Engineer: The target is acylphosphatase from Kurthia: MGRLSKWRDDYIVWHANRAQLPPYFEGEHCTQKIRFSGRVQNVGFRLELATLAKRLPLTGTVYNLENGDVEAILQGPSTAIHYVIAHMHQLKRAKVKKITSYELSPIAATKFDITPS

The starting nanobody, numbered sequentially along its chain, is: QVQLVESGGGLVQAGGSLRLSCAASERSASILTMGWFRQAPGKEREFVAAITWFGGDTDYADSVKGRFTISRDNNKNTISLQMNSLKPEDTAVYYCAASNILGLELLRDEYTHWGQGTQVTVSS

Modelled complex:
């Protein structure tokens, strides 16, 4: 049964919800593709990122890559995007070794979704 | 396209101080790390200092630790290098650099944007 999985997910959501958000996000609206490399899969990375992003004025998605990386498309104020990057960089249960950002053209997303694994 | 412009170089006596600044022509969300490199005549361009765009993590070359301080101004898309206790061996062209990779231990090739450089000359 999924009792341990539910408790793990509840912990991840609780951890992401502890983040103290600034009341205000500035910066130009932009769209960035962010690649996280390291020990970033199977550690609740996507759920943490998505839970945090849903509390922010961001749209987009997050998903695993076959090479073991996690990739997110984040659209919104640049300071909100940077806040997500900083939070995920500091995530202790993961080992983020490299973060790379690429500018994209705007996407049609109206909310933030996690891509199922 | 992001352009980096250095300022603040000049001639100074040994033991003196200078403050370099680097302005980015626009705030690019993809720039995650900025730093300073320097190149003396006949030598390879060498790392001096780096700072992450957020969080303010910094790193320094051993030869400048305790004497140089890198900082950023979140409101102006600028970084600065405060250089104290300058020595003749600090004489070089100083280059500002930026990367779309977050990290303090980036290789020179991982910096994607470079300024044109500013001369610092330290006389004995």
């Amino acid at each position: 049964m999924g009792r341990l999985s539910k408790w793990r997910d509840d912990y991840i959501v609780w951890h992401a919800n502890r983040a103290q958000l600034p009341p205000y996000f500035e910066g130009e609206h932009c769209t960035q593709k962010i690649r996280f490399s390291g020990r970033v899969q199977n550690v609740g990375f996507r759920l943490e990122l998505a839970t945090l992003a849903k509390r922010l004025p961001l749209t987009g998605t997050v998903y695993n890559l076959e090479n073991g990386d996690v990739e997110a498309i984040l659209q919104g104020p640049s300071t909100a995007i940077h806040y997500v990057i900083a939070h995920m960089h500091q995530l202790k249960r993961a080992k983020v070794k490299k973060i790379t950002s690429y500018e994209l053209s705007p996407i049609a997303a109206t909310k933030f979704d996690i891509t199922p694994s | 396209q992001v352009q980096l412009v250095e300022s603040g170089g000049g001639l100074v006596q040994a033991g003196g101080s200078l403050r370099l600044s680097c302005a980015a022509s626009e705030r690019s969300a993809s720039i995650l790390t900025m730093g300073w490199f320097r190149q003396a005549p006949g030598k390879e361009r060498e790392f001096v200092a780096a700072i992450t765009w957020f969080g303010g993590d910094t790193d320094y070359a051993d030869s400048v630790k305790g004497r140089f301080t890198i900082s950023r101004d979140n409101n102006k898309n600028t970084i600065s290098l405060q250089m104290n206790s300058l020595k003749p061996e600090d004489t070089a062209v100083y280059y500002c650099a930026a990367s779309n990779i977050l990290g303090l231990e980036l290789l020179r090739d991982e910096y994607t944007h470079w300024g044109q450089g500013t001369q610092v000359t330290v006389s004995s």

Analyst: Every structure and effect discussed here is a computed prediction, with no lab measurement behind it.

Engineer: The first candidate is Glu110→Asp in the binder's CDR3, where the glutamate forms a salt bridge with target Lys98. Is it at least as good as the starting design?

Analyst: Yes, it is predicted to match it. The shorter aspartate makes no steady contact, while binder Ala29 gains packing against target His82. The bridge seems dispensable, but the starting design remains the baseline.

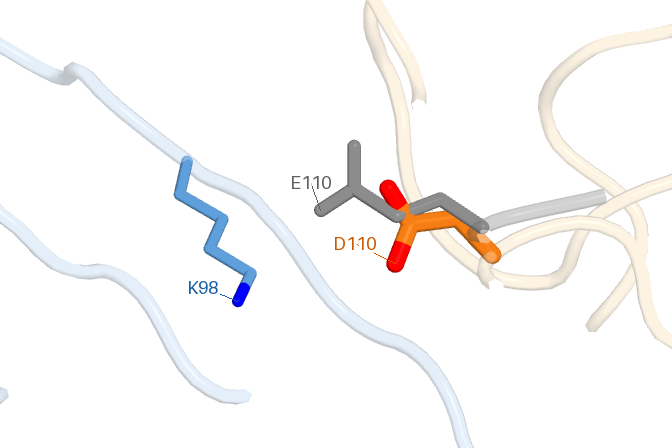
Glu110→Asp beside target Lys98, with the old side chain gray, the new one orange and target residues blue. Each close-up shows one of several predicted models, with close polar atoms joined by dashes; the text counts only contacts that most of the models share.

Engineer: Do Ser30→Gly in CDR1, Gly55→Ile in CDR2 and Gly103→Ala in CDR3 together weaken or strengthen binding? Ser30 rests against target Ser101, and neither glycine has a steady contact.

Analyst: They strengthen predicted binding, and all three enter the baseline. Ile55 lies against Ala86 and His89 on the target's helix, Gly30 only grazes the target, and Ala103 makes no lasting contact. The added nonpolar packing may help, but this candidate cannot separate the three effects.

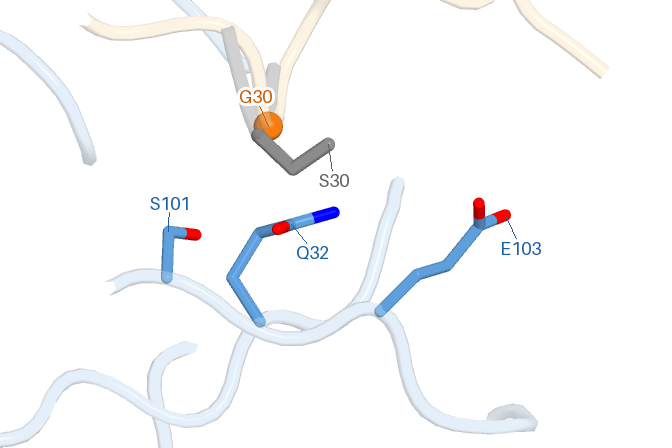
Ser30→Gly near target Gln32, Ser101 and Glu103.

Engineer: How does Ser28→Thr in CDR1 compare? In this baseline the serine has no steady partner.

Analyst: It probably outperforms the baseline, and is carried forward. Thr28 makes a backbone hydrogen bond with Glu28 in a target loop. Its branched side chain may steady CDR1 in a suitable shape.

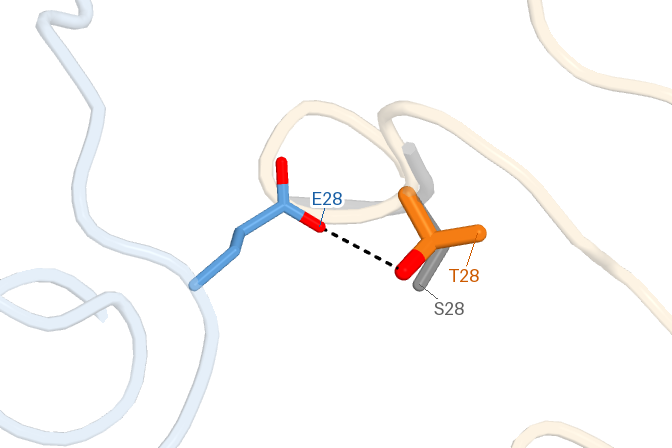
Ser28→Thr beside target Glu28.

Engineer: Leu32 in CDR1 packs against target strand residues Ile99, Thr100 and Ser101. Does Leu32→Glu hold up against the baseline?

Analyst: No, it is predicted to fall far short. Glutamate hydrogen-bonds to target His82 and Ser101 but leaves Ile99, and binder Ala29 loses its bond to His82. The new bonds probably cannot repay burying a charge where leucine fits.

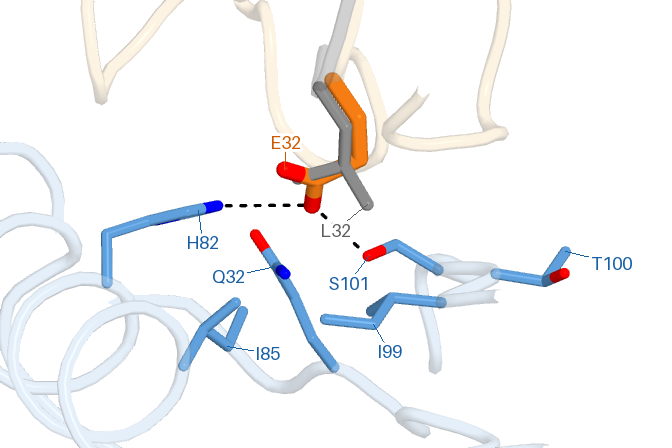
Leu32→Glu among target His82, Ile85, Ile99 and Ser101.

Engineer: What do Gly30→His, Phe54→Thr and Ile101→Asp together do to binding? Gly30 skims target Gln32 and Ser101, Phe54 in CDR2 covers helix residues His82, Ile85 and Ala86, and Ile101 in CDR3 leans on Lys98.

Analyst: They greatly weaken it in the model. His30 meets target Ser101 and Asp101 hydrogen-bonds to Thr100, but Thr54 hardly reaches His82. Losing two hydrophobic side chains is a plausible cause, though no single mutation can be blamed.

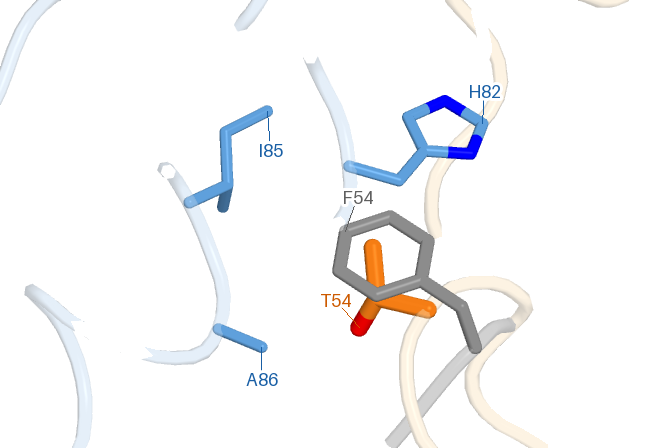
Phe54→Thr facing target His82, Ile85 and Ala86.

Engineer: How would you rate Leu102→Val in CDR3? The leucine shares a backbone-to-backbone hydrogen bond with target Ile99.

Analyst: It probably matches the baseline, which stays unchanged. Valine keeps that bond and adds packing on Ile99, while binder Phe54 slips off target Ile85 and Ala86. The gain and loss may cancel.

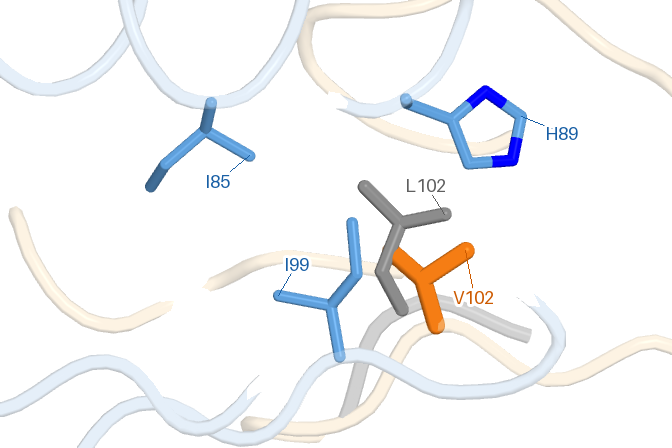
Leu102→Val near target Ile85, His89 and Ile99.

Engineer: Does Leu32→Phe, replacing the leucine on target Ile99, Thr100 and Ser101, at least equal the baseline?

Analyst: No, the prediction puts it behind. The ring reaches target Ile34 and Ile85 as well as Ile99 and Ser101, but binder Phe54 loses Ala86. Its bulk may disturb neighbouring packing, so hydrophobicity alone seems insufficient.

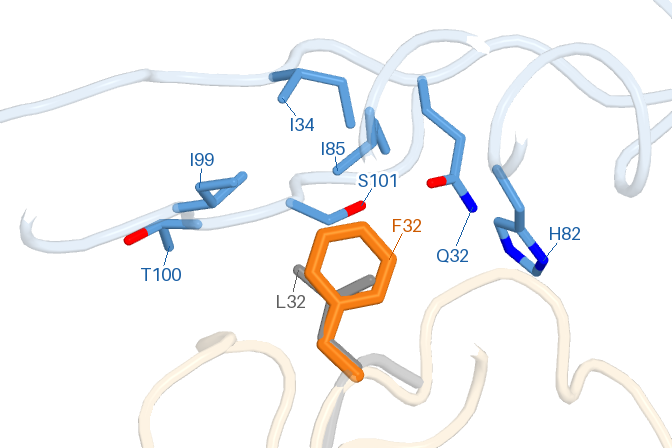
Leu32→Phe among target Ile34, Ile85, Ile99 and Ser101.

Engineer: Ala29 in CDR1 touches target Glu28 and makes a backbone hydrogen bond with His82. Is binding stronger or weaker with Ala29→Val?

Analyst: Weaker, by prediction. Valine keeps the bond and trades Glu28 for target Cys30, Gln32 and Ser78, while binder Arg27 gains a salt bridge with Glu28. These contacts don't explain the decline, though the larger side chain may shift the loop.

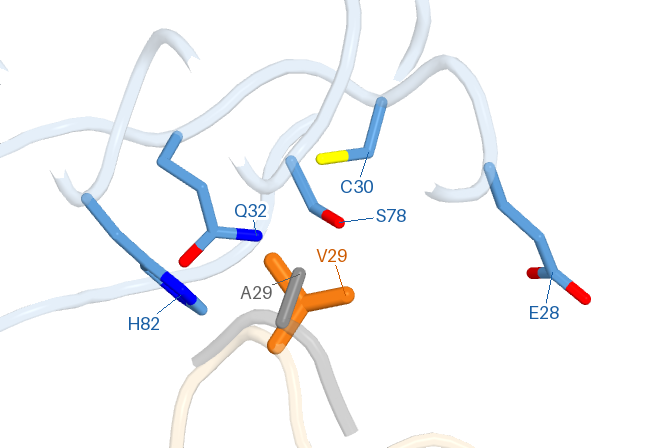
Ala29→Val near target Glu28, Cys30, Gln32, Ser78 and His82.

Engineer: How does Leu32→Arg fare in place of the leucine's packing on target Ile99, Thr100 and Ser101?

Analyst: It probably underperforms the baseline by a wide margin. The model cannot place this binder with confidence, so there are no contacts to interpret. A long, charged side chain likely suits this snug, partly nonpolar site poorly.

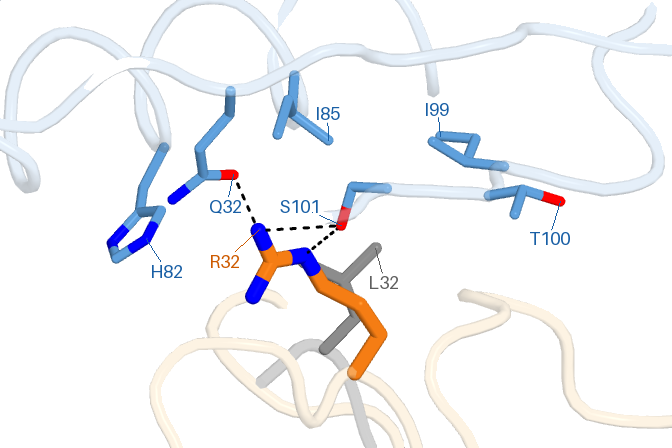
Leu32→Arg, with target His82, Ile85, Ile99 and Ser101 drawn.

Engineer: Does combining Ala29→Ser with Arg108→Glu and Glu110→Asp in CDR3 keep up with the baseline? Ala29 contacts target Glu28 and His82, Arg108 has no steady partner, and Glu110 now only brushes Lys98.

Analyst: No, it is expected to fall short. Ser29 retains the His82 bond without the Glu28 packing, neither new acid holds a contact, and binder Arg27 loses a salt bridge with target Glu103. Glu110→Asp alone is neutral in the starting design, which casts suspicion on the other two without separating them.

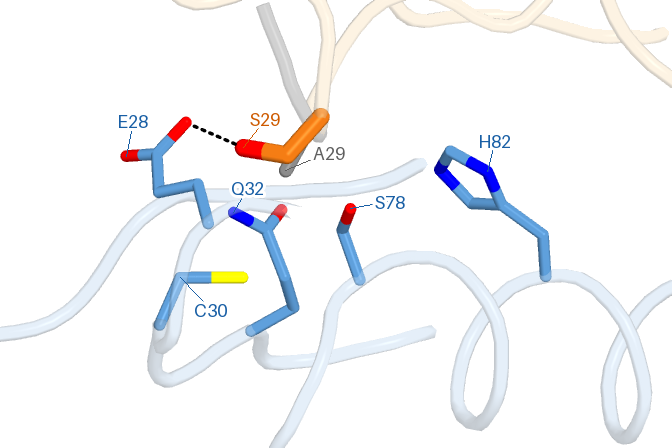
Ala29→Ser near target Glu28, Gln32 and His82.

Engineer: Which way do Thr28→Tyr, Leu32→Gly and Phe54→Ile move binding? The original residues meet target Glu28, the strand from Ile99 to Ser101, and the helix at His82, Ile85 and Ala86, respectively.

Analyst: Together they sharply weaken predicted binding. Ile54 still reaches all three helix residues, but Tyr28 and Gly32 have no steady partners. Emptying the leucine's site is a likely contributor, though it isn't isolated here.

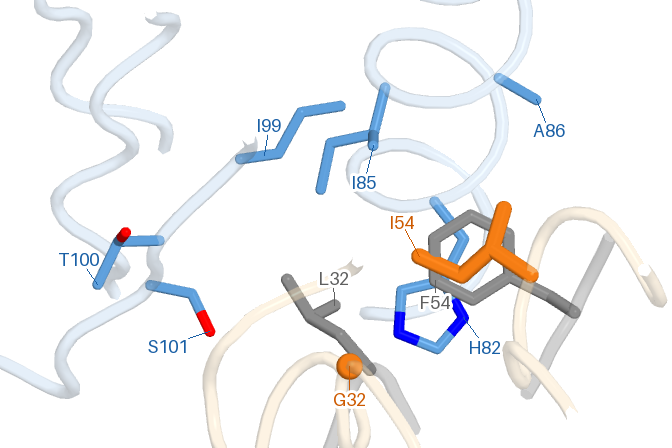
Phe54→Ile and Leu32→Gly facing target His82, Ile85, Ala86, Ile99, Thr100 and Ser101.

Engineer: How does Phe54→Asn compare on its own, replacing the ring over target His82, Ile85 and Ala86?

Analyst: It probably does far worse than the baseline. Asparagine hydrogen-bonds to the His82 backbone and touches Ala86, but misses Ile85. A small polar group apparently cannot replace broad nonpolar coverage of the helix.

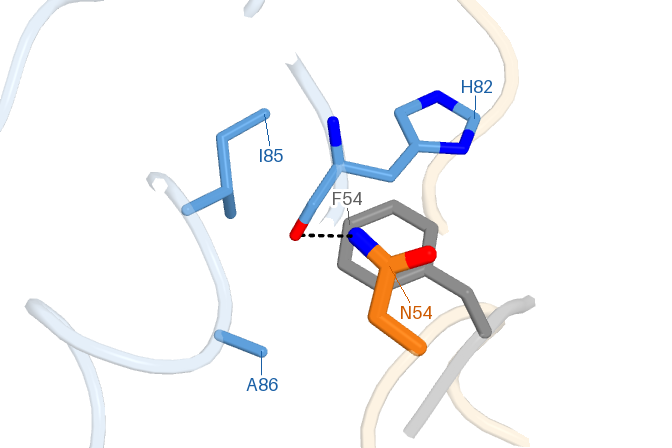
Phe54→Asn beside target His82, Ile85 and Ala86.

Engineer: Thr28 has its backbone hydrogen bond with target Glu28. Is Thr28→Arg at least as good?

Analyst: No, it is predicted to trail the baseline. Arginine forms a salt bridge with target Glu103, but the Glu28 bond disappears, binder Ala29 leaves Glu28, and Leu32 leaves Thr100. The charge pair may not make up for reseating CDR1.

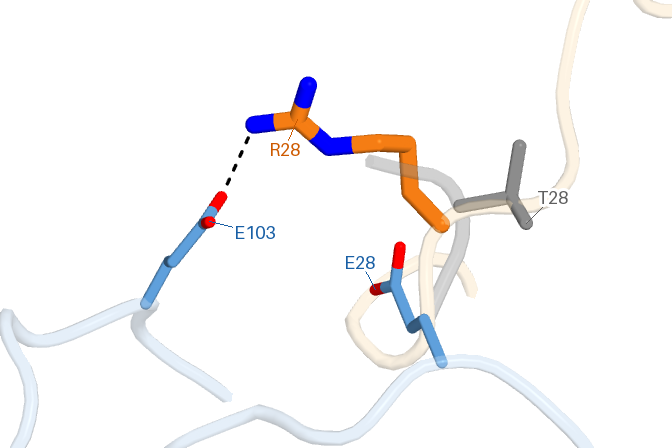
Thr28→Arg near target Glu28 and Glu103.

Engineer: Does Leu102→Ile, at the backbone pairing with target Ile99, weaken or strengthen binding?

Analyst: It strengthens modelled binding and becomes the baseline. Isoleucine keeps the pairing and packs against Ile99, and binder Ile101 gains target Thr100. Like valine, it has a branched shape suited to strands, but it preserves Phe54's helix contacts, which may explain the difference.

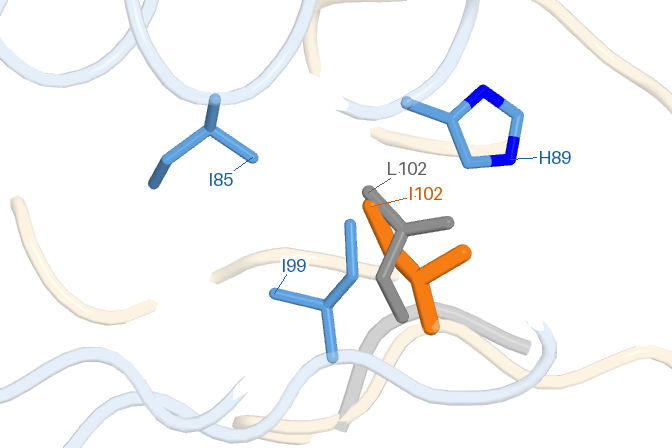
Leu102→Ile near target Ile85, His89 and Ile99.

Engineer: Binder Ile101 now lies across target Lys98 and Thr100. How does Ile101→Tyr compare?

Analyst: It probably underperforms the baseline badly. Tyrosine touches the same two residues, so the contacts don't account for the drop. A compact, branched side chain may simply fit this strand pairing better.

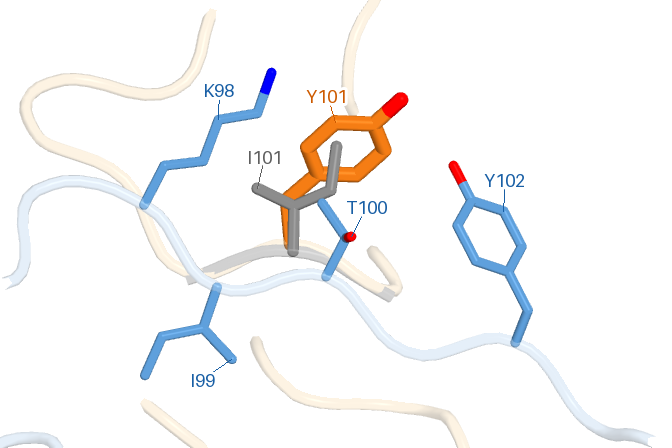
Ile101→Tyr near target Lys98, Ile99, Thr100 and Tyr102.

Engineer: Ile55 sits against target Ala86 and His89. Does the reversion Ile55→Gly measure up to the baseline?

Analyst: No, it falls short in the prediction. Glycine loses both contacts. This isolates position 55 and suggests that isoleucine's helix packing contributes in its own right, so Ile55 stays.

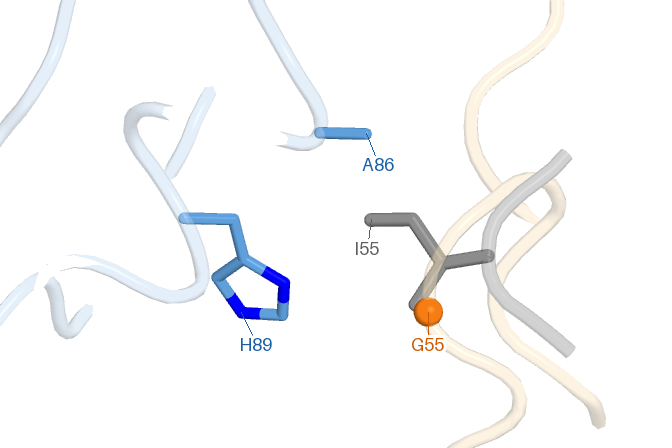
Ile55→Gly beside target Ala86 and His89.

Engineer: Which design is best overall?

Analyst: The one carrying Ser28→Thr, Ser30→Gly, Gly55→Ile, Leu102→Ile and Gly103→Ala. It has a confidently modelled interface and is predicted to bind far better than the start: QVQLVESGGGLVQAGGSLRLSCAASERTAGILTMGWFRQAPGKEREFVAAITWFIGDTDYADSVKGRFTISRDNNKNTISLQMNSLKPEDTAVYYCAASNIIALELLRDEYTHWGQGTQVTVSS

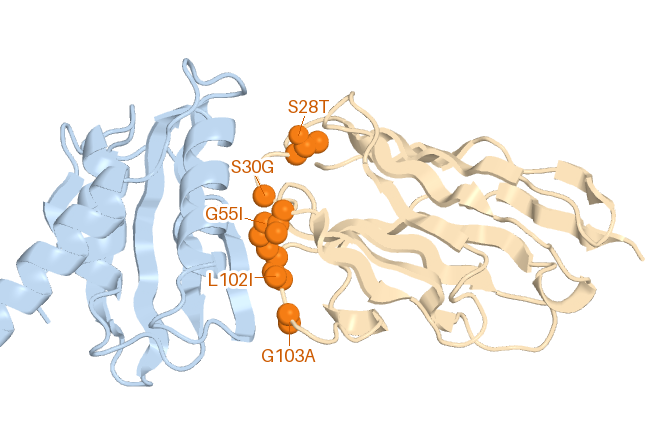
The whole final complex, with the target pale blue, the binder pale orange and side chains that differ from the start as orange spheres.

Engineer: What does this target want from a binder?

Analyst: The predictions favor nonpolar packing on a helix and its neighbouring strand, anchored by backbone hydrogen bonds. Binder Phe54 and Ile55 cover the helix at His82, Ile85, Ala86 and His89. Along the strand, binder Asn100 and Ile102 pair with the backbones of target Ser101 and Ile99, with isoleucine preferred at binder positions 101 and 102. In CDR1, the preferences are a medium-sized aliphatic leucine at 32, a small alanine at 29 and threonine at 28.

They disfavor charge or aromatic bulk at binder position 32, small polar residues at 54, glycine at 55 and tyrosine at 101. Binder Arg27 and Glu110 form salt bridges with target Glu103 and Lys98, but the latter looks optional, and new polar contacts generally fail to compensate for lost packing.